# Side-chain replacements in a minibinder against a bacterial cupredoxin

The surface covered by the binder in this study consisted mostly of loops, bordered by strands, on a bacterial copper-binding protein of the cupredoxin family. The binder was a helical minibinder of 64 residues. All structures and binding effects described here were predicted by computation, and none was measured.

Target sequence, possibly a single domain of the protein: MSILPGTLRGSLLALALGAAAASCFSERSTVTPPEEDLCTGPARADVVVIRNFSFQPAQLRVSPGTRVTWVNCDTDPHTSTADAGGWDSPLLGSGAVFSRTFDRTGSFAYHCEPHPFMTASVVVE

Starting binder sequence: DFLYFYKRFKDKKYGRYLYITAKYIAGMPTGRERRRYKERTYRAMRRNPKYRRLARFFKRYFLA

Here is the predicted structure of the unmutated complex.
């Protein structure tokens, strides 16, 4: 409780704002952004990042019932298109997302339609 | 033309890809955007050794 300098703190509080001060100040300098950006945030178990003409990761492993999200982090447009015809996203511009829930176990290969050399899979196990 | 690409490669998959790609490129609004897209696509394709022959044709057809 060094709070006893509270009278002093009271004055500083009225000024600082309070308490935007040194100790909290160090903690404030580590403040996390208010919203997570799927393109710049940490890797997520349910997200495929489309970047540099690739799906990242190229093999995504999830449990049944997972809603998988693709986010296009390239400036070029891309799709997520199942090889066997189970899904076909619209053309995704930069920053656009597409999601699909995978309920059945199995390995589901897919590609980008305009870039069929971009290949990947979702493994549901 | 799909027939042109199909006959050239004797592989429906590559013929279909080239036809779809030509349509995507033709739909772009400017020559600058078309050129940038062609170059980026070529560089990405050549990173995959499986597609080396297709990448060479892509370069000759789209980037000549």
């Amino acid at each position: 409780m060094s709070i006893l300098p509270g009278t002093l703190r009271g004055s500083l509080l009225a000024l600082a704002l309070g308490a935007a001060a040194a100790s909290c100040f160090s903690e404030r300098s580590t403040v996390t952004p208010p919203e997570e950006d799927l393109c710049t945030g940490p890797a997520r178990a349910d997200v495929v990042v489309i970047r540099n003409f690739s799906f990242q990761p190229a093999q995504l492993r999830v449990s049944p019932g997972t809603r998988v999200t693709w986010v296009n982090c390239d400036t070029d447009p891309h799709t997520s298109t199942a090889d066997a015809g189970g899904w076909d996203s619209p053309l995704l511009g930069s920053g656009a997302v597409f999601s699909r829930t995978f309920d059945r176990t199995g390995s589901f290969a897919y590609h980008c339609e305009p870039h069929p050399f971009m290949t990947a899979s979702v493994v549901v196990e | 033309d799909f027939l042109y690409f199909y006959k050239r490669f004797k592989d429906k998959k590559y013929g279909r890809y080239l036809y779809i790609t030509a349509k995507y490129i033709a739909g772009m609004p400017t020559g600058r955007e078309r050129r940038r897209y062609k170059e980026r696509t070529y560089r990405a394709m050549r990173r995959n050794p499986k597609y080396r022959r297709l990448a060479r044709f892509f370069k000759r057809y789209f980037l000549a």

The target site comprised N52 to S54, D74 to P77, H111 and the proline-rich stretch from E113 to F117. Each candidate was made from, and compared with, the template, meaning the best design so far. The starting design had no reliably placed binding mode, so its residues had no assignable contacts.

## Helices 2 and 3 of the binder

The first candidate combined Y17→Q and Y24→F in helix 2 with R36→Y and M45→L in helix 3. It was predicted to lose affinity for the target. Its placement was also uncertain, so no contact could explain the decline.

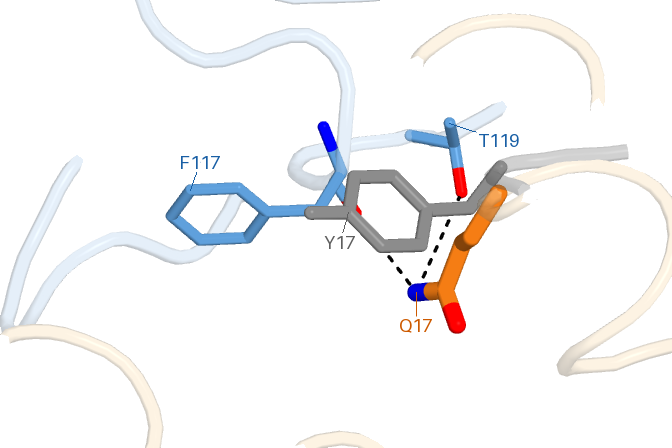
Y17→Q near target F117 and T119, with the old binder laid onto the new pose; close-ups show old side chains in gray, new ones in orange and target residues in blue. Only one of the repeated predictions is pictured each time, with dashes for its possible hydrogen bonds; a bond that most other predictions lack is treated as absent in the text.

The next candidate carried Y17→W in helix 2 and Y37→T, A44→Y and R47→I in helix 3. The computed binding call was a loss. Again no dependable complex emerged, and the effects of the replacements could not be separated.

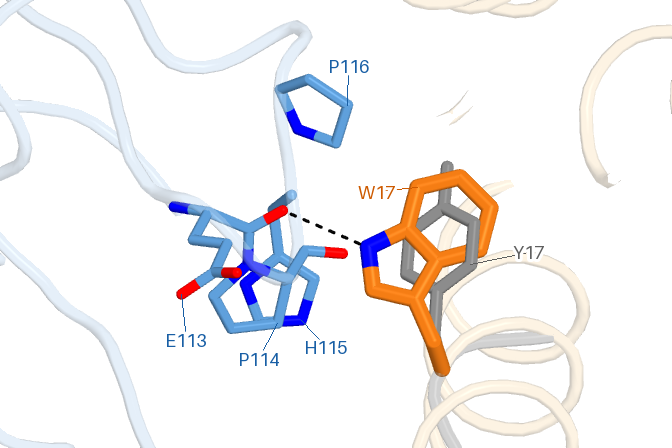
Y17→W with target E113 to P116, the old binder laid onto the new pose.

R36→E, R40→N, A44→D and R47→H together removed three arginines from helix 3 and added two acids. They left the predicted hold on the target looser. The added negative charge may have suited the acidic site poorly, but without a settled pose this remained conjecture.

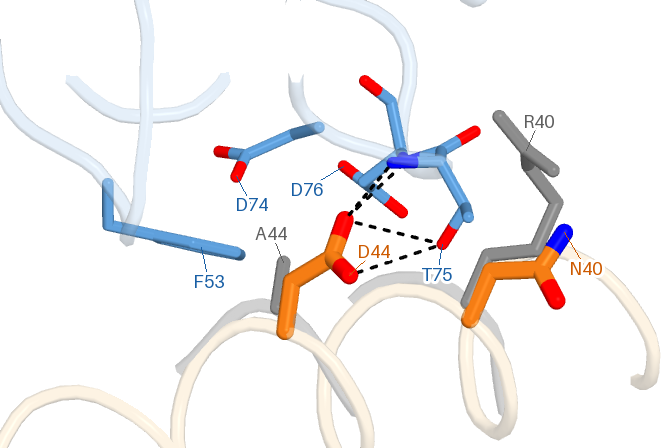
A44→D and R40→N with target F53 and D74 to D76, the old binder laid onto the new pose.

Another candidate joined I20→F and Y24→E in helix 2 to T41→A and M45→F in helix 3. Grafting these onto the template loosened its modelled grip. The binder still lacked a defined position, and the starting design remained the template.

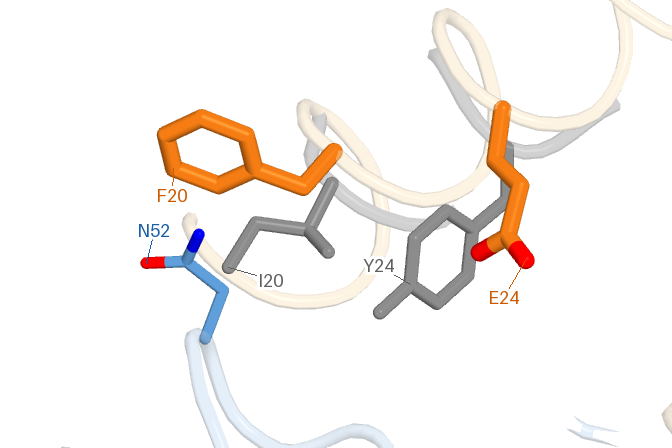
Y24→E and I20→F near target N52, the old binder laid onto the new pose.

Y17→A alone reduced an aromatic side chain in helix 2 to a methyl group. In the prediction, it seemed to enhance affinity greatly. A well-defined complex appeared, with A17 resting against target P114 and P116. The likely reason was steric: alanine let the helix approach the proline rings closely, whereas tyrosine, and perhaps the earlier glutamine and tryptophan, held it away. This candidate became the template.

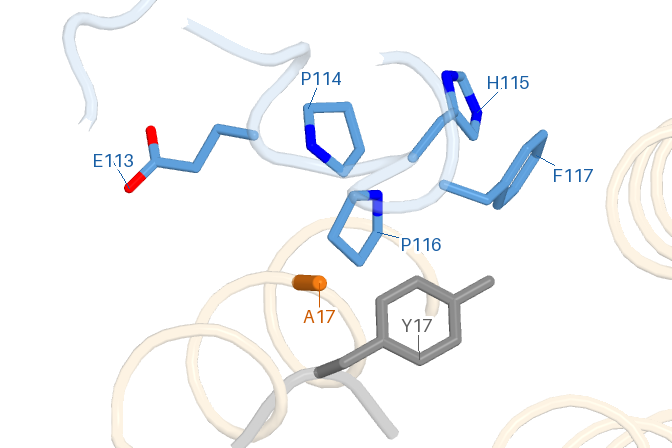
Y17→A with target residues E113 to F117.

## The target's prolines and aromatic rings

The following candidate carried Y24→W, R40→M, A44→S and Y51→W. In the template, Y24 touched target P77, R40 lay on F53 and formed a salt bridge with D76, and A44 contacted F53 and F117. The loop residue Y51 met target P116 and F117 and hydrogen-bonded to the P116 backbone. The variant was expected to lose much of its affinity. Its binding mode became uncertain, possibly because it gave up a charge pair while altering several nonpolar contacts.

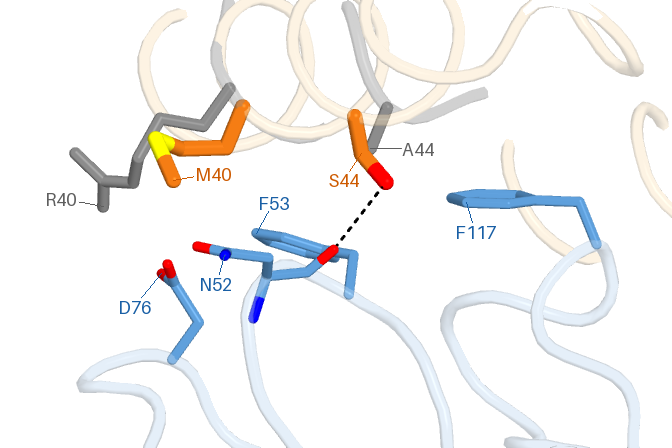
R40→M and A44→S with target N52, F53, D76 and F117.

K13→D, R16→F, A17→M and Y24→K all fell in helix 2. K13 had lain against target H111 and P116, R16 had paired with E113, A17 had met P114 and P116, and Y24 had touched P77. The predicted call was a large loss. No reliable placement survived. Renewed bulk at position 17 and the removal of positive charge near target E113 were both plausible causes.

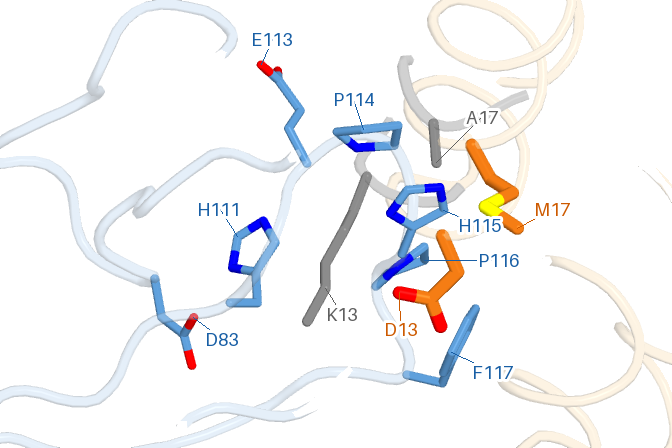
A17→M and K13→D with target D83, H111 and E113 to F117, the variant laid onto the earlier design's pose.

A further candidate combined Y14→L, A17→M, Y37→P and R40→N. Y14 and A17 had shared target P116, Y37 had contacted D76 and hydrogen-bonded to H115, and R40 had engaged F53 and D76. These replacements left the computed hold far looser, and the complex was no longer well defined. Besides enlarging position 17, they removed polar anchors from helix 3 and inserted a proline that could have distorted it.

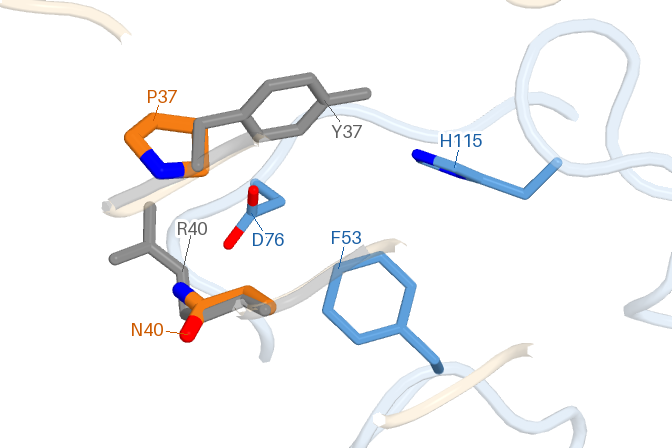
R40→N and Y37→P with target F53, D76 and H115.

Y14→H, A17→I, I20→M and M45→Y changed residues that had covered the target's E113 to F117 loop: Y14 on P116, A17 on both prolines, I20 on E113 and P114, and M45 on F117. Introducing them sharply loosened the predicted grip. The model could not place the binder with assurance. Crowding by the branched isoleucine at position 17 would fit, although that replacement was not isolated.

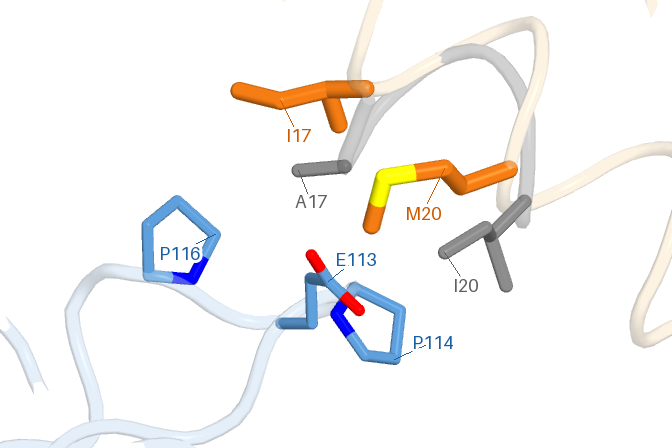
A17→I and I20→M with target E113, P114 and P116.

## The patch around target F117

Y51→K was tested alone, replacing the loop tyrosine that touched target P116 and F117 and bonded to the P116 backbone. It seemed to diminish the modelled affinity greatly. Lysine kept only the contact with F117. A charged, flexible side chain was presumably a poor substitute beside these nonpolar rings, with nothing else changed to offset the lost interactions.

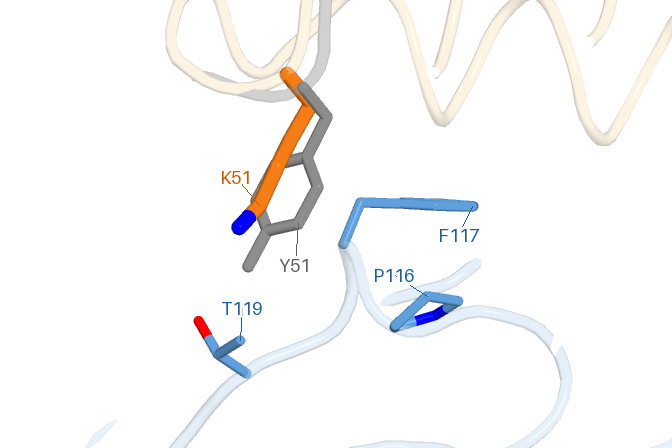
Y51→K with target P116, F117 and T119.

T41→I replaced a helix 3 threonine that rested on target F117. The variant was predicted to lose affinity by a wide margin. Yet isoleucine touched target F53, H115 and F117, and binder Y37 newly reached F53. The contacts did not explain the result, although the larger side chain may have strained a closely fitted region.

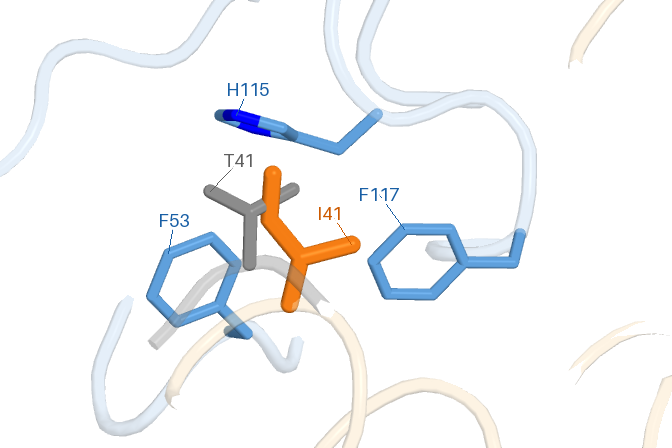
T41→I with target F53, H115 and F117.

The next candidate brought together T21→M in helix 2, M45→I in helix 3, and M28→V and Y51→N in loops. T21 had hydrogen-bonded to the backbone of target P114, M45 had contacted F117, Y51 had engaged P116 and F117, and M28 had no consistent partner. The computed call was a gain, and all four replacements entered the template.

M21 now lay against target P114 and H115, I45 retained F117, N51 only grazed it, and V28 made no stable contact. Elsewhere, binder R36 gained a hydrogen bond to target T75, Y37 reached P77 and R40 added a salt bridge to D74, while T41 left F117. Closer engagement of the target's acidic loop may have contributed, but no single replacement could be credited. The Y51 hydrogen bond was evidently dispensable in this combination.

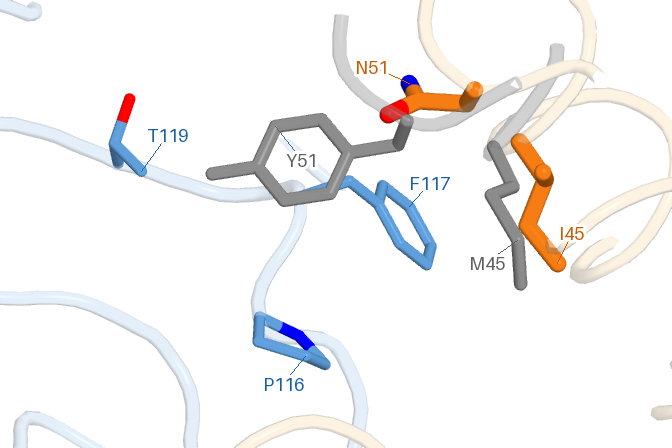
Y51→N and M45→I with target P116, F117 and T119.

## Binder helix 2 and its neighbours

K13→L, A17→F, Y24→F and Y37→L were then combined. K13 had touched target H111 and P116, A17 the nearby prolines, and Y24 P77, while Y37 had spanned D76, P77 and H115, hydrogen-bonding to the histidine. The predicted hold became far looser. The pose was again indeterminate, as with every residue larger than alanine tried at position 17, though losing the Y37 hydrogen bond could also have mattered.

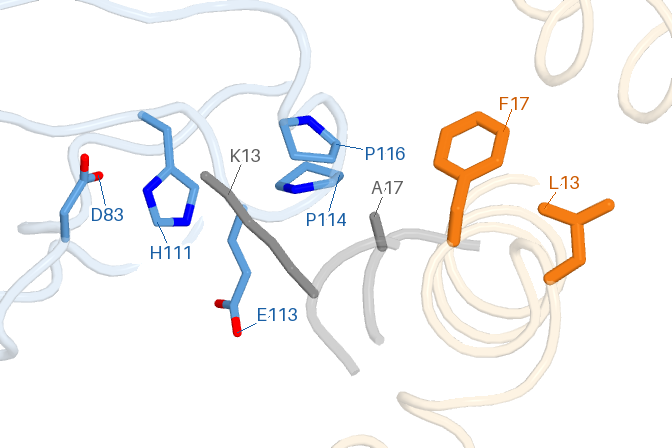
A17→F and K13→L with target D83, H111, E113, P114 and P116, the variant laid onto the earlier design's pose.

Y14→P, R16→T, I20→Q and A44→P followed. Y14 had contacted target P116, R16 had formed a salt bridge with E113, I20 had covered E113 and P114, and A44 had met F53 and F117. Grafting this set onto the template greatly weakened its modelled grip. No trustworthy pose remained. A proline in each contacting helix probably disturbed the backbone, and threonine could not preserve the charge pair.

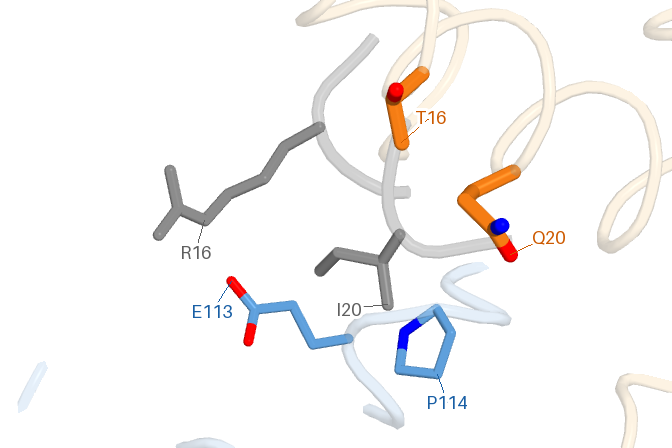
I20→Q and R16→T with target E113 and P114, the variant laid onto the earlier design's pose.

Y14→G alone removed a ring that lay on target P116. It seemed to diminish the predicted affinity. Glycine made no lasting contact, binder K13 lost target H111 and P116, and R16 no longer packed against E113. Binder I20 and M21 reached P116 instead, and M21 also met F117. The tyrosine may have steadied this end of the helix, which glycine would make more flexible.

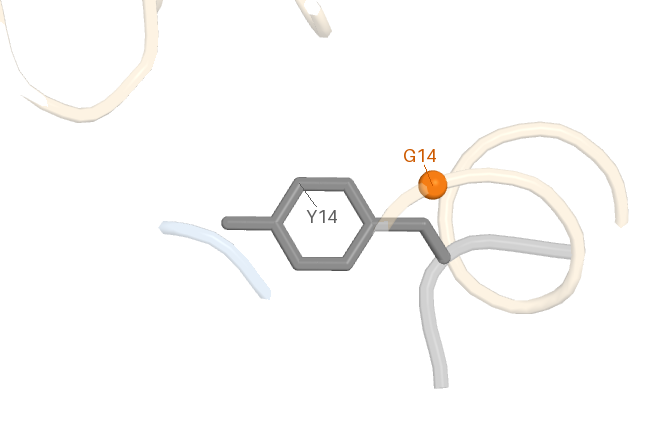
Y14→G, with the old binder laid onto the new pose and no target residue close enough to be drawn.

Y24→W alone enlarged the helix 2 residue that touched target P77. The variant was predicted to lose much of its affinity. The binder shifted, with tryptophan contacting target L91, E113 and P114 and hydrogen-bonding to E113. Binder I20 gained target P116, and M21 and T41 gained F117, but K13 and Y14 lost their contacts around H111 and P116. The indole apparently favored a different seating whose new contacts did not compensate.

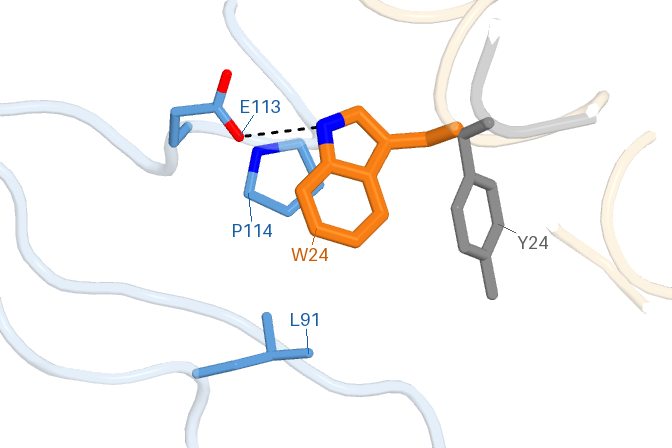
Y24→W with target L91, E113 and P114, the old binder laid onto the new pose.

## What the target asked of a binder

The best design carried Y17→A, T21→M, M28→V, M45→I and Y51→N. It had a well-defined modelled interface and was predicted to bind far better than the starting design.

Final binder sequence: DFLYFYKRFKDKKYGRALYIMAKYIAGVPTGRERRRYKERTYRAIRRNPKNRRLARFFKRYFLA

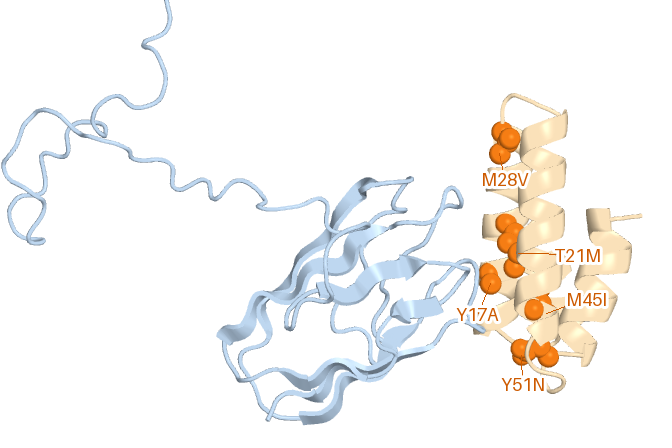
The whole final complex, with the target in pale blue, the binder in pale orange and side chains that differ from the start as orange spheres.

The predictions favored, most clearly, a very small side chain at binder position 17, facing target P114 and P116. Around it, K13, Y14, I20 and M21 covered the same proline-rich loop, and R16 paired with target E113. Tyrosine was preferred to glycine at 14 and to tryptophan at 24, where it met target P77.

On helix 3, the favored design offered polar partners to the target's acidic loop: R36 for T75, R40 for D74 and D76, and Y37, which lay along D76 and P77 and hydrogen-bonded to H115. Binder T41, A44 and I45, with L54 from helix 4, covered the target's F53 and F117 rings, while R47 bonded to the backbone of N52 and F53. Most of these residues were never varied alone, so their individual importance remained uncertain.

The predictions argued against bulk at position 17, isoleucine at 41 and lysine at 51, and more tentatively against helical prolines or removing the arginines that faced target acids. Additional contacts did not by themselves improve predicted binding, which appeared to depend more on letting both helices sit close to the target's loops.